The target is a retropepsin-like aspartic protease family protein from Sphingomonadaceae, possibly one domain of a longer chain. Proteases of this family cut with an aspartate in an Asp-Thr-Gly motif, here Asp59-Thr60-Gly61. Every structure and every binding outcome below is computed, not measured.

Target sequence: MIVDALPPPALQAPAPTQAESPAAPQTTGFRPIALRPSAAGHFHASGTLNGQPVEIIIDTGASATVVDRTWADAQKLPLVPLSQTAGGVGGAALTAARVDNAQLSVGGVALPGAAVVAIDLGSVIGQLRAAGVTPPQVVIGTNVLKRWRAVIDYATNTLWLAPTPA

The binder is a nanobody, numbered straight along its chain.

Starting design: QVQLQESGGGLVQPGGSLRLSCAASGSLGSFLGMGWYRQTPGNQRELVATINVRGIIKYADSLKGRFTISRENAENTVYLQMNSLKPEDTAIYYCKYLGQTNVLNIRDYWGQGTQVTVSS

Predicted starting complex, target first:
Amino acid sequence: MIVDALPPPALQAPAPTQAESPAAPQTTGFRPIALRPSAAGHFHASGTLNGQPVEIIIDTGASATVVDRTWADAQKLPLVPLSQTAGGVGGAALTAARVDNAQLSVGGVALPGAAVVAIDLGSVIGQLRAAGVTPPQVVIGTNVLKRWRAVIDYATNTLWLAPTPA
Amino acid sequence: QVQLQESGGGLVQPGGSLRLSCAASGSLGSFLGMGWYRQTPGNQRELVATINVRGIIKYADSLKGRFTISRENAENTVYLQMNSLKPEDTAIYYCKYLGQTNVLNIRDYWGQGTQVTVSS
Repeated sequence: MIVDALPPPALQAPAPTQAESPAAPQTTGFRPIALRPSAAGHFHASGTLNGQPVEIIIDTGASATVVDRTWADAQKLPLVPLSQTAGGVGGAALTAARVDNAQLSVGGVALPGAAVVAIDLGSVIGQLRAAGVTPPQVVIGTNVLKRWRAVIDYATNTLWLAPTPA
Repeated sequence: QVQLQESGGGLVQPGGSLRLSCAASGSLGSFLGMGWYRQTPGNQRELVATINVRGIIKYADSLKGRFTISRENAENTVYLQMNSLKPEDTAIYYCKYLGQTNVLNIRDYWGQGTQVTVSS
């Protein structure tokens, strides 16, 4: 009788899918991107930067979208030095550069005109790798998420992006 | 503030056993890993054993089979069971906690250390 020992149905209605509530109008026409949760609680996605494949972590707590400087140099990305350090990422970013005309995509969705800054992520990458978390080349922050009016659906692990930037 | 409370060290005869424990508390951030390192005078800290957020355990090669790390997930507590102790295991044993507050803000925290002395 008790297979899986679930509580009585009257106390726990099945979790509603997004289909039980009409989708809010702000997601009509948005493009879905499947997210991969990690043991550390991060959402990962696959993408490209200037045609090169990248592992992406979505970080709603970061104001800027960044790429690892060492990786960017190895890919010969076009970097333009910035006149000041990119603060707010690990506190160790002393020299930053922007990726000139960055061509970023996430889950097959192109993000034309997205600002991407190259900073040294070596310490973060090393610590994530030691923790068994796939390290990223790119961390997408709120500059991109807000511009494409991102919606994160935790019930389906889906990132929804508007088809055009705001 | 962050605190790592180590205990279980002491004096033991060769061939004996000790169990170290470390309880982490305070503003630690989300767990990424925890473990033990040891240090003798004049030397750098060396890995003893770690367990990461995926539950993967890593030991120093020379200690394989004699030491066992375990973790109590609900309490941010890690243990090191040390068996068949040898004089060369004499060291200060340090607990380390690796935590994050977001993807790009990852910090390690260290305990004050507990002395293990293996002597006849």

In the modelled complex, the starting design sits on the target with all three of its loops. From CDR1, Leu32 rests against the target's Ala131. From CDR2, Asn52 and Arg54 hydrogen-bond to the backbone of the target's Ala131 and Gly132, and Val53 lies against Ala39 and Ala131. CDR3 does the most. Its Gln100 bonds to His42 and to the backbone of Ala40, Val103 and Leu104 fill a greasy patch that includes Ile57, Val66 and Val139, Ile106 covers Val124, Gln127 and Leu128, and Leu98 also leans on Gln127.

Each trial alters the best design so far, called the incumbent. A variant predicted to bind better takes its place.

Problem: Trial 1 puts phenylalanine in place of Asn102 and tyrosine in place of Ile106, both in CDR3. Is this variant worth pursuing for binding?

Solution: No, it is predicted to bind far worse, and the incumbent stays. Asn102 only grazes the target's Asp59 and Gly61, but Ile106 is well packed against Val124, Gln127 and Leu128. The model finds no reliable pose for the variant. Two larger aromatic rings may be too bulky here, though the trial can't say which one matters more.

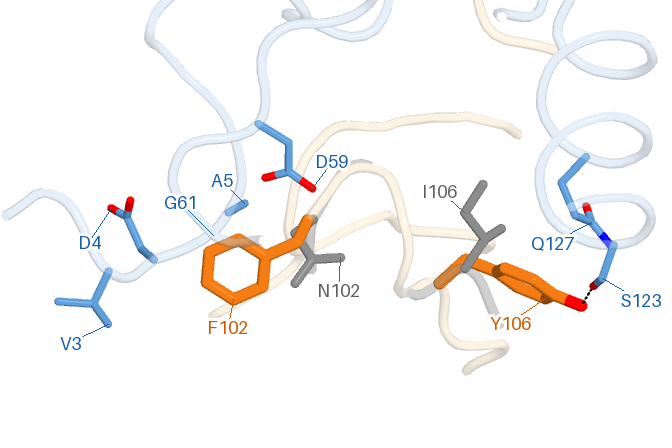
Phenylalanine in place of Asn102 and tyrosine in place of Ile106 (old side chains gray, new ones orange), with target residues in blue, including Asp59, Gly61 and Gln127. The close-ups each come from a single predicted structure, whose polar contacts are dashed; some don't hold up in repeat predictions, and the text doesn't count them.

Problem: Trial 2 makes four substitutions: tyrosine in place of Leu32 (CDR1), isoleucine in place of Arg54 (CDR2), and serine in place of Val103 and alanine in place of Leu104 (CDR3). Label the variant as gain, loss, or neutral with respect to binding.

Solution: Loss, and a large one by prediction; the incumbent stays. Val103 and Leu104 together cover His42, Ile57, Asp59, Val66 and Val139 on the target, while Arg54 bonds to the backbone of Gly132. No trustworthy pose remains. Smaller side chains at 103 and 104 probably leave the greasy patch poorly filled, but four changes share the blame.

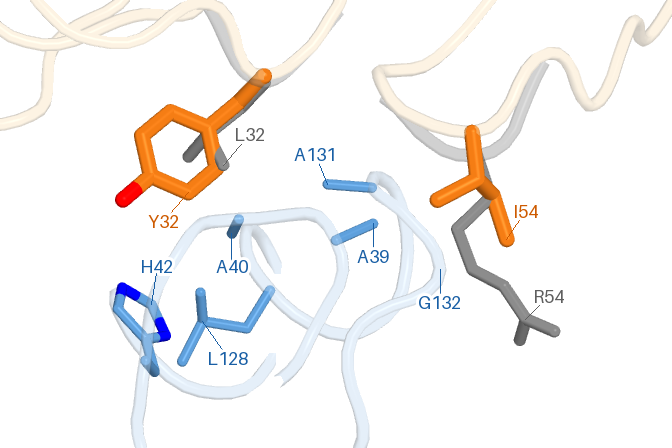
Isoleucine in place of Arg54 and tyrosine in place of Leu32, laid onto the earlier design's pose, near the target's Ala131 and Gly132.

Problem: Trial 3 puts aspartate in place of Asn105 and asparagine in place of Asp108, both in CDR3. What's the likely effect?

Solution: Likely no real change in binding, so the incumbent stays. Neither original residue holds the target steadily; the new Asn108 just brushes Gln127. Elsewhere, Leu32 picks up Leu128, while Leu98 lets go of Gln127 and Gln100 loses its bond to the Ala40 backbone. These small shifts may simply offset one another.

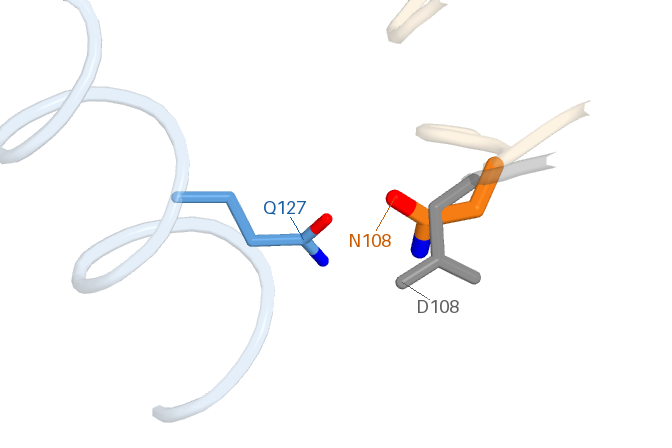
Asparagine in place of Asp108, beside the target's Gln127.

Problem: Trial 4 puts threonine in place of Ser30 (CDR1), threonine in place of Ile57 (CDR2), and glutamate in place of Gln100 and asparagine in place of Asp108 (CDR3). Is this variant worth pursuing for binding?

Solution: Yes, it is predicted to bind better, and it becomes the incumbent with all four substitutions. Glu100 gives up the bond to the Ala40 backbone but keeps its hydrogen bond to the target's His42. Thr30 lightly meets Ala40, Asn108 lightly meets Gln127, and position 57 stays clear of the target. Val53 now reaches Ala40 and Asn102 rests on Gly61. A negative charge may suit His42, but the trial doesn't isolate it.

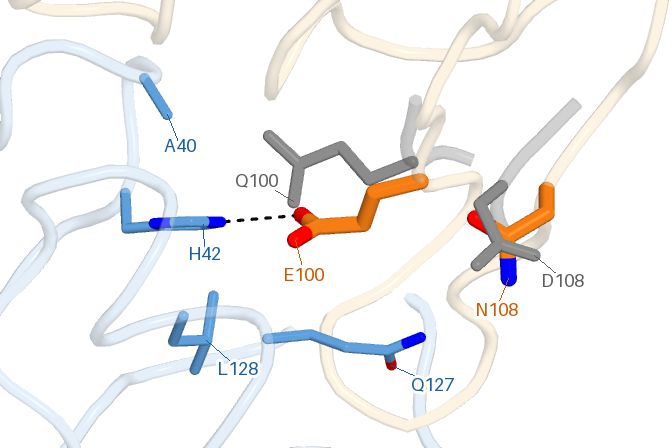
Glutamate in place of Gln100 and asparagine in place of Asp108, near the target's His42 and Gln127.

Problem: Trial 5 puts glycine in place of Leu32 (CDR1), leucine in place of Arg54 (CDR2), and tyrosine in place of Leu104 and leucine in place of Ile106 (CDR3). Label the variant as gain, loss, or neutral with respect to binding.

Solution: Loss, again predicted to be large; the incumbent stays. Before the change, Leu32 packs on Ala131, Arg54 on Gly132, Leu104 on Val66 and Val139, and Ile106 on Gln127 and Leu128. The model can't place the variant with any certainty. Glycine has no side chain to cover Ala131, which may be part of the cost.

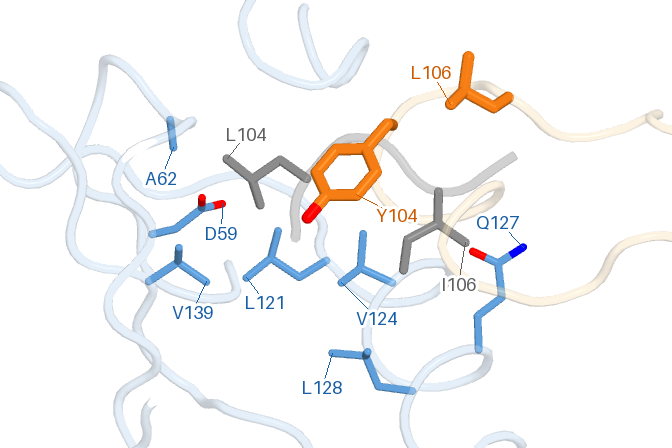
Tyrosine in place of Leu104 and leucine in place of Ile106, laid onto the earlier design's pose, near the target's Gln127, Leu128 and Val139.

Problem: Trial 6 puts aspartate in place of Asn52 (CDR2), and tyrosine in place of Glu100, tyrosine in place of Val103 and glutamate in place of Ile106 (CDR3). What's the likely effect?

Solution: Likely a large loss in binding, so the incumbent stays. Asn52 bonds to the backbone of the target's Ala130, Glu100 to His42, and Val103 both packs on the patch and bonds to Asp59 through its own backbone. None of this can be confirmed in the variant. A charged glutamate is probably a poor stand-in for Ile106 beside Leu128, though it is one change of four.

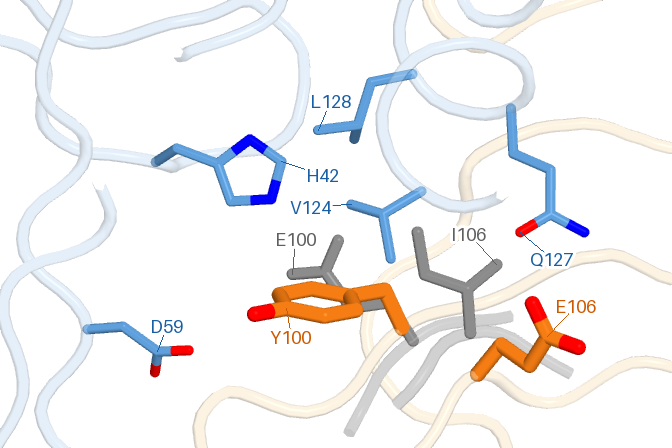
Tyrosine in place of Glu100 and glutamate in place of Ile106, laid onto the earlier design's pose, near the target's His42, Gln127 and Leu128.

Problem: Trial 7 puts lysine in place of Arg54 (CDR2), and serine in place of Leu98, leucine in place of Glu100 and glycine in place of Ile106 (CDR3). Is this variant worth pursuing for binding?

Solution: No, it is predicted to bind far worse, and the incumbent stays. Here the binder settles in a different pose. Lys54 lies on Ala131 instead of Gly132, Ser98 loses Gln127, Leu100 swaps His42 for Val124 and Val139, and Gly106 only skims Gly88. With no side chain at 106 and no polar group at 100, the old footing is probably hard to keep.

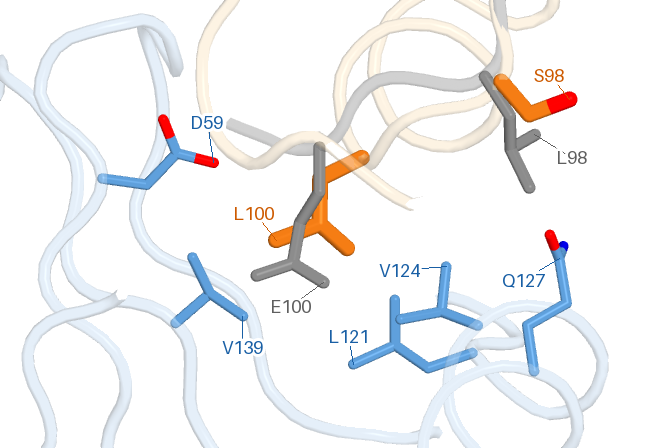
Leucine in place of Glu100 and serine in place of Leu98, with the old binder laid onto the new pose, near the target's Val124, Gln127 and Val139.

Problem: Trial 8 makes three substitutions in CDR3: lysine in place of Leu98, phenylalanine in place of Glu100 and leucine in place of Ile106. Label the variant as gain, loss, or neutral with respect to binding.

Solution: Loss, predicted to be large; the incumbent stays. Leu98 and Ile106 both touch the target's Gln127, and Glu100 bonds to His42. The variant yields no dependable pose. Phenylalanine can't replace that side-chain hydrogen bond, a plausible but unisolated reason.

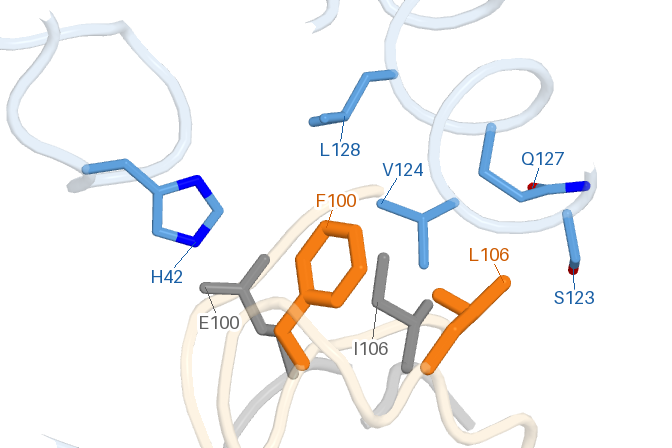
Phenylalanine in place of Glu100 and leucine in place of Ile106, near the target's His42, Gln127 and Leu128.

Problem: Trial 9 puts tryptophan in place of Thr30 (CDR1), serine in place of Asn52 and tyrosine in place of Val53 (CDR2), and tryptophan in place of Glu100 (CDR3). What's the likely effect?

Solution: Likely a large loss in binding; the incumbent stays. Val53 nestles against the target's Ala39, Ala40 and Ala131, next to Asn52 on Ala130 and Ala131. The model offers no firm pose to compare. Three big aromatic side chains are probably too much for this surface, but their separate effects are unknown.

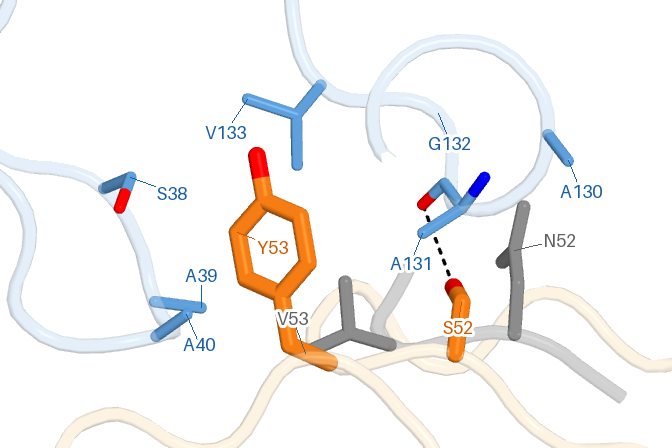
Tyrosine in place of Val53 and serine in place of Asn52, near the target's Ala39, Ala40 and Ala131.

Problem: Trial 10 puts tyrosine in place of Leu32 (CDR1), and aspartate in place of Asn102, tyrosine in place of Leu104 and serine in place of Ile106 (CDR3). Is this variant worth pursuing for binding?

Solution: No, it is predicted to bind far worse, so the incumbent stays. The four original residues pack on Ala131, Gly61, the Val66 and Val139 pair, and Gln127 with Leu128, respectively. No pose stands out for the variant. Small, polar serine probably covers Leu128 less well than isoleucine does, but the trial can't separate it from the rest.

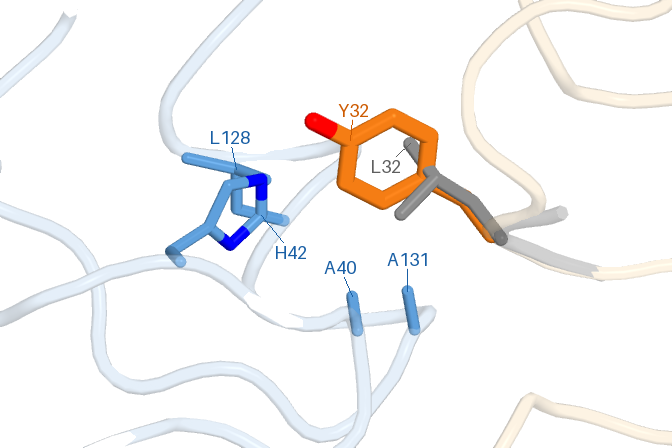
Tyrosine in place of Leu32, laid onto the earlier design's pose, near the target's Ala40, Leu128 and Ala131.

Problem: Trial 11 puts tyrosine in place of Phe31 and methionine in place of Leu32 (CDR1), and isoleucine in place of Val103 (CDR3). Label the variant as gain, loss, or neutral with respect to binding.

Solution: Loss, and a large one by prediction; the incumbent stays. Phe31 has no steady contact with the target, Leu32 packs on Ala131, and Val103 packs on His42, Ile57 and Asp59. All three replacements are chemically close to the originals, and the variant has no reliable pose, so the contacts don't explain the size of the drop.

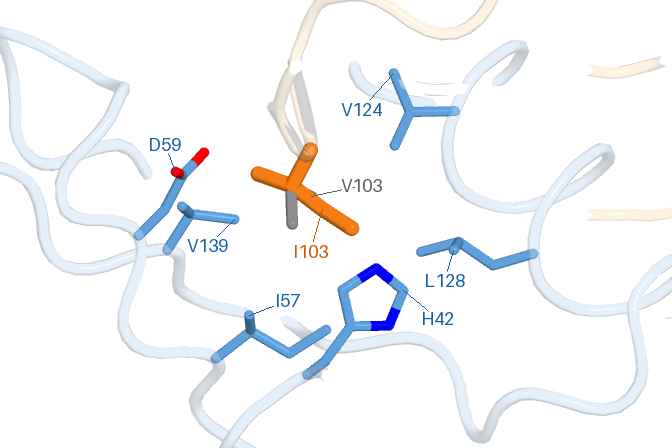
Isoleucine in place of Val103, near the target's His42, Ile57 and Asp59.

Problem: Trial 12 puts valine in place of Thr30 (CDR1), glutamine in place of Asn52 (CDR2), and isoleucine in place of Val103 and glycine in place of Ile106 (CDR3). What's the likely effect?

Solution: Likely a large loss in binding, and the incumbent stays. Thr30 is only a light touch on Ala40, but Asn52, Val103 and Ile106 are all established contacts. The variant can't be placed with assurance. Glycine strips away the side chain that covers Gln127 and Leu128, probably one cost among several.

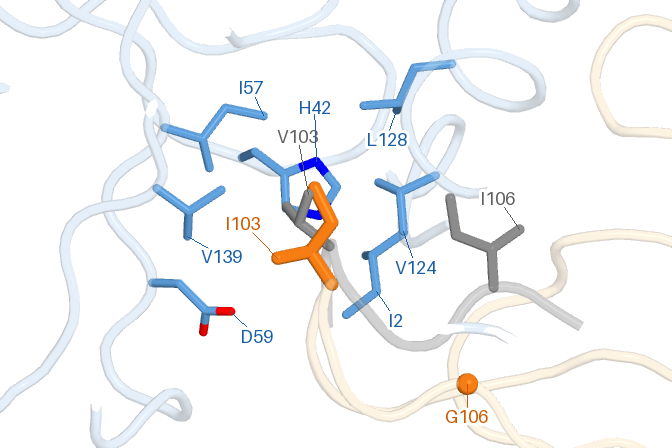
Isoleucine in place of Val103 and glycine in place of Ile106, near the target's Ile57, Asp59 and Leu128.

Problem: Trial 13 puts threonine in place of Ile56 (CDR2), and threonine in place of Leu98 and serine in place of Thr101 (CDR3). Is this variant worth pursuing for binding?

Solution: Yes, it is predicted to bind better, and it becomes the incumbent with all three substitutions. Positions 56 and 101 have no steady contact before or after. Thr98 touches Gln127 more lightly than Leu98 does, while Asn108 now hydrogen-bonds to that same Gln127. Polar company may suit this glutamine, though the gain belongs to the set.

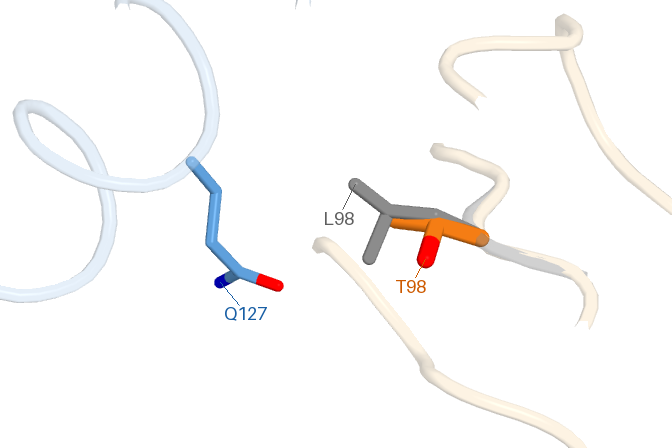
Threonine in place of Leu98, beside the target's Gln127.

Problem: Trial 14 puts arginine in place of Gly29 (CDR1), and isoleucine in place of Ser101 and proline in place of Asn102 (CDR3). Label the variant as gain, loss, or neutral with respect to binding.

Solution: Loss, predicted to be large; the incumbent stays. Gly29 and Ser101 don't hold the target, but Asn102 packs on Gly61 and bonds to its backbone. The variant gives no clear pose. Proline's side chain can't make that hydrogen bond, a likely contributor, with the other two changes still in play.

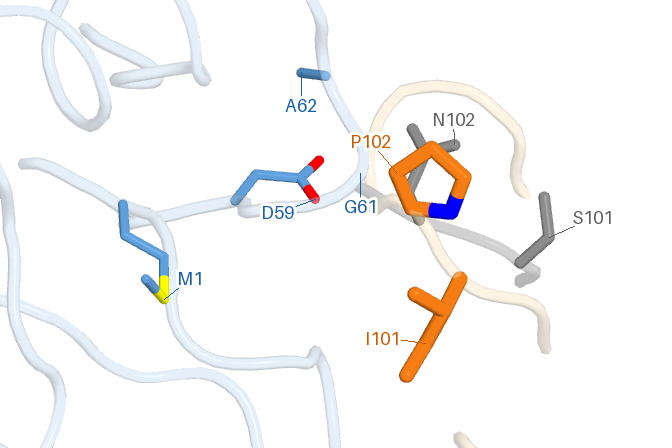
Proline in place of Asn102 and isoleucine in place of Ser101, near the target's Asp59 and Gly61.

Problem: Trial 15 puts isoleucine in place of Leu32 (CDR1) and serine in place of Thr98 (CDR3). What's the likely effect?

Solution: Likely a large loss in binding, so the incumbent stays. Ile32 makes only faint contact with Ala40, Gln127 and Ala131, where Leu32 packs firmly on Ala131. Ser98 touches Gln127 as lightly as Thr98 does. Asn52 also loses its bond to the Ala131 backbone, and Ile106 loses Val124. The differently branched side chain at 32 is the likelier culprit, but the pair isn't separated.

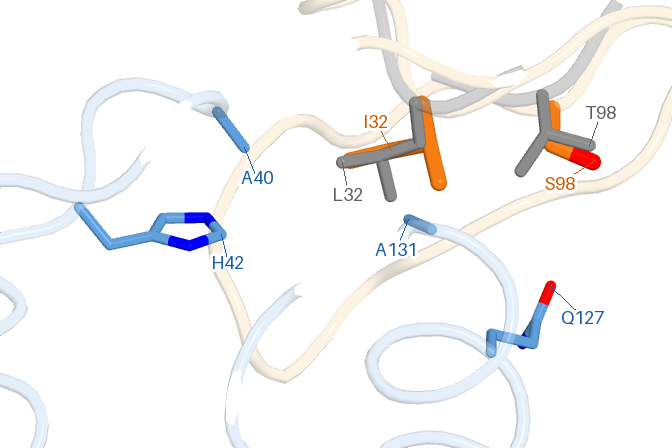
Isoleucine in place of Leu32 and serine in place of Thr98, near the target's Ala40, Gln127 and Ala131.

Problem: Trial 16 makes two substitutions in CDR3: aspartate in place of Ser101 and valine in place of Ile106. Is this variant worth pursuing for binding?

Solution: No, it is predicted to bind worse, and the incumbent stays. Position 101 has no steady contact either way. Val106 keeps Gln127 but loses Val124 and Leu128, and Asn108 drops its bond to Gln127. Valine is smaller than isoleucine, which probably explains the thinner packing, though the new charge at 101 may also matter.

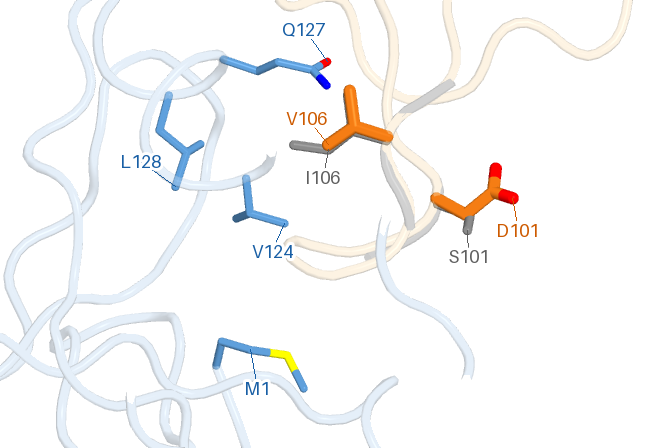
Valine in place of Ile106 and aspartate in place of Ser101, near the target's Val124, Gln127 and Leu128.

Problem: Trial 17 puts arginine in place of Thr30 (CDR1) and histidine in place of Tyr109 (CDR3). Label the variant as gain, loss, or neutral with respect to binding.

Solution: Gain, by prediction, and the variant becomes the incumbent with both substitutions. Thr30 packs only on Ala40; Arg30 also reaches His42 and hydrogen-bonds to the backbone of Ala40 and Gly41. Position 109 has no steady contact before or after. Arg54 regains its bond to the Gly132 backbone, while Val53 loses Ala131. The long, polar arginine is the likelier source of the gain, but histidine's share is untested.

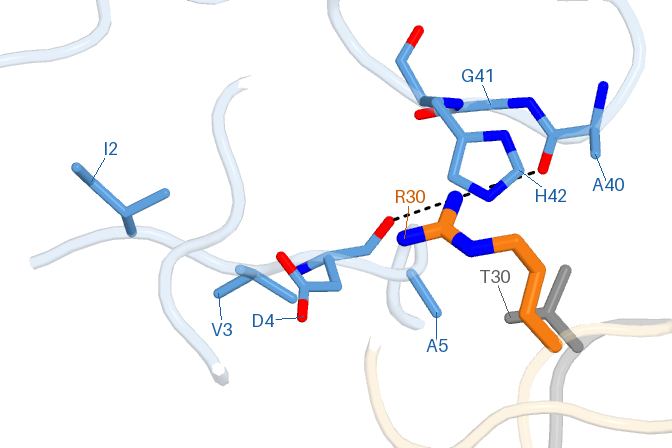
Arginine in place of Thr30, near the target's Ala40, Gly41 and His42.

Problem: Trial 18 puts asparagine in place of Val103 and glutamine in place of Leu104, both in CDR3. What's the likely effect?

Solution: Likely a large loss in binding; the incumbent stays. Val103 packs on Ile57, Asp59 and Val139, and Leu104 on Val66 and Val139. No pose of the variant can be relied on. Polar side chains probably suit this greasy patch badly, whichever of the two counts for more.

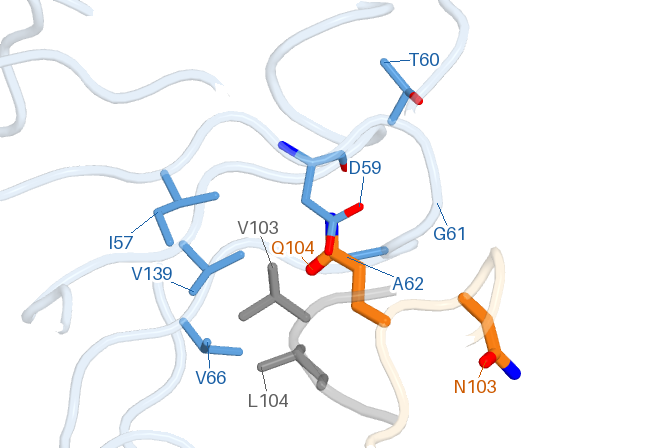
Asparagine in place of Val103 and glutamine in place of Leu104, laid onto the earlier design's pose, near the target's Ile57, Val66 and Val139.

The best design overall is therefore the variant from trial 17, predicted to bind far better than the starting design. It differs from the start at eight positions: Arg30, Thr56, Thr57, Thr98, Glu100, Ser101, Asn108 and His109.

Final design: QVQLQESGGGLVQPGGSLRLSCAASGSLGRFLGMGWYRQTPGNQRELVATINVRGTTKYADSLKGRFTISRENAENTVYLQMNSLKPEDTAIYYCKYTGESNVLNIRNHWGQGTQVTVSS

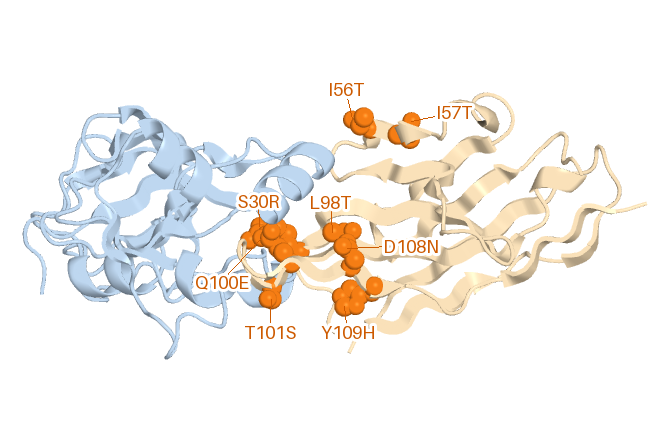
The whole final complex, with the target in pale blue, the binder in pale orange, and the side chains that differ from the start as orange spheres.

What does this target want from a binder? The predictions favor a greasy core in CDR3, framed by polar contacts. Val103 and Leu104 fill the patch around Ile57, Val66 and Val139, and every set that changes either one is predicted to do far worse, whether the newcomer is smaller, larger or polar. Ile106 should stay a medium-sized greasy residue over Val124, Gln127 and Leu128. Valine there comes with the mildest loss, while glycine, serine, glutamate, tyrosine and even leucine appear only in sets that fare far worse. Leu32 against Ala131 looks just as particular, since even isoleucine and methionine come with large losses.

Around that core, the predictions favor side chains that can hydrogen-bond: Asn52 to the backbone of Ala130 and Ala131, Arg54 to that of Gly132, Asn102 to that of Gly61, and glutamate at 100 to His42. Aromatic or purely greasy replacements at 100 appear only in losing sets. Arginine at 30 looks useful for the backbone of Ala40 and Gly41, and asparagine at 108 for Gln127, although asparagine at 108 brings no clear benefit in trial 3. Position 98 needs little bulk, and threonine serves there.

Most of these lessons come from substitutions made together, so they point to positions more firmly than to single causes. The safest reading is to leave the core alone, avoid bulky rings and misplaced charge there, and look for gains at the rim, where all the predicted improvements arise.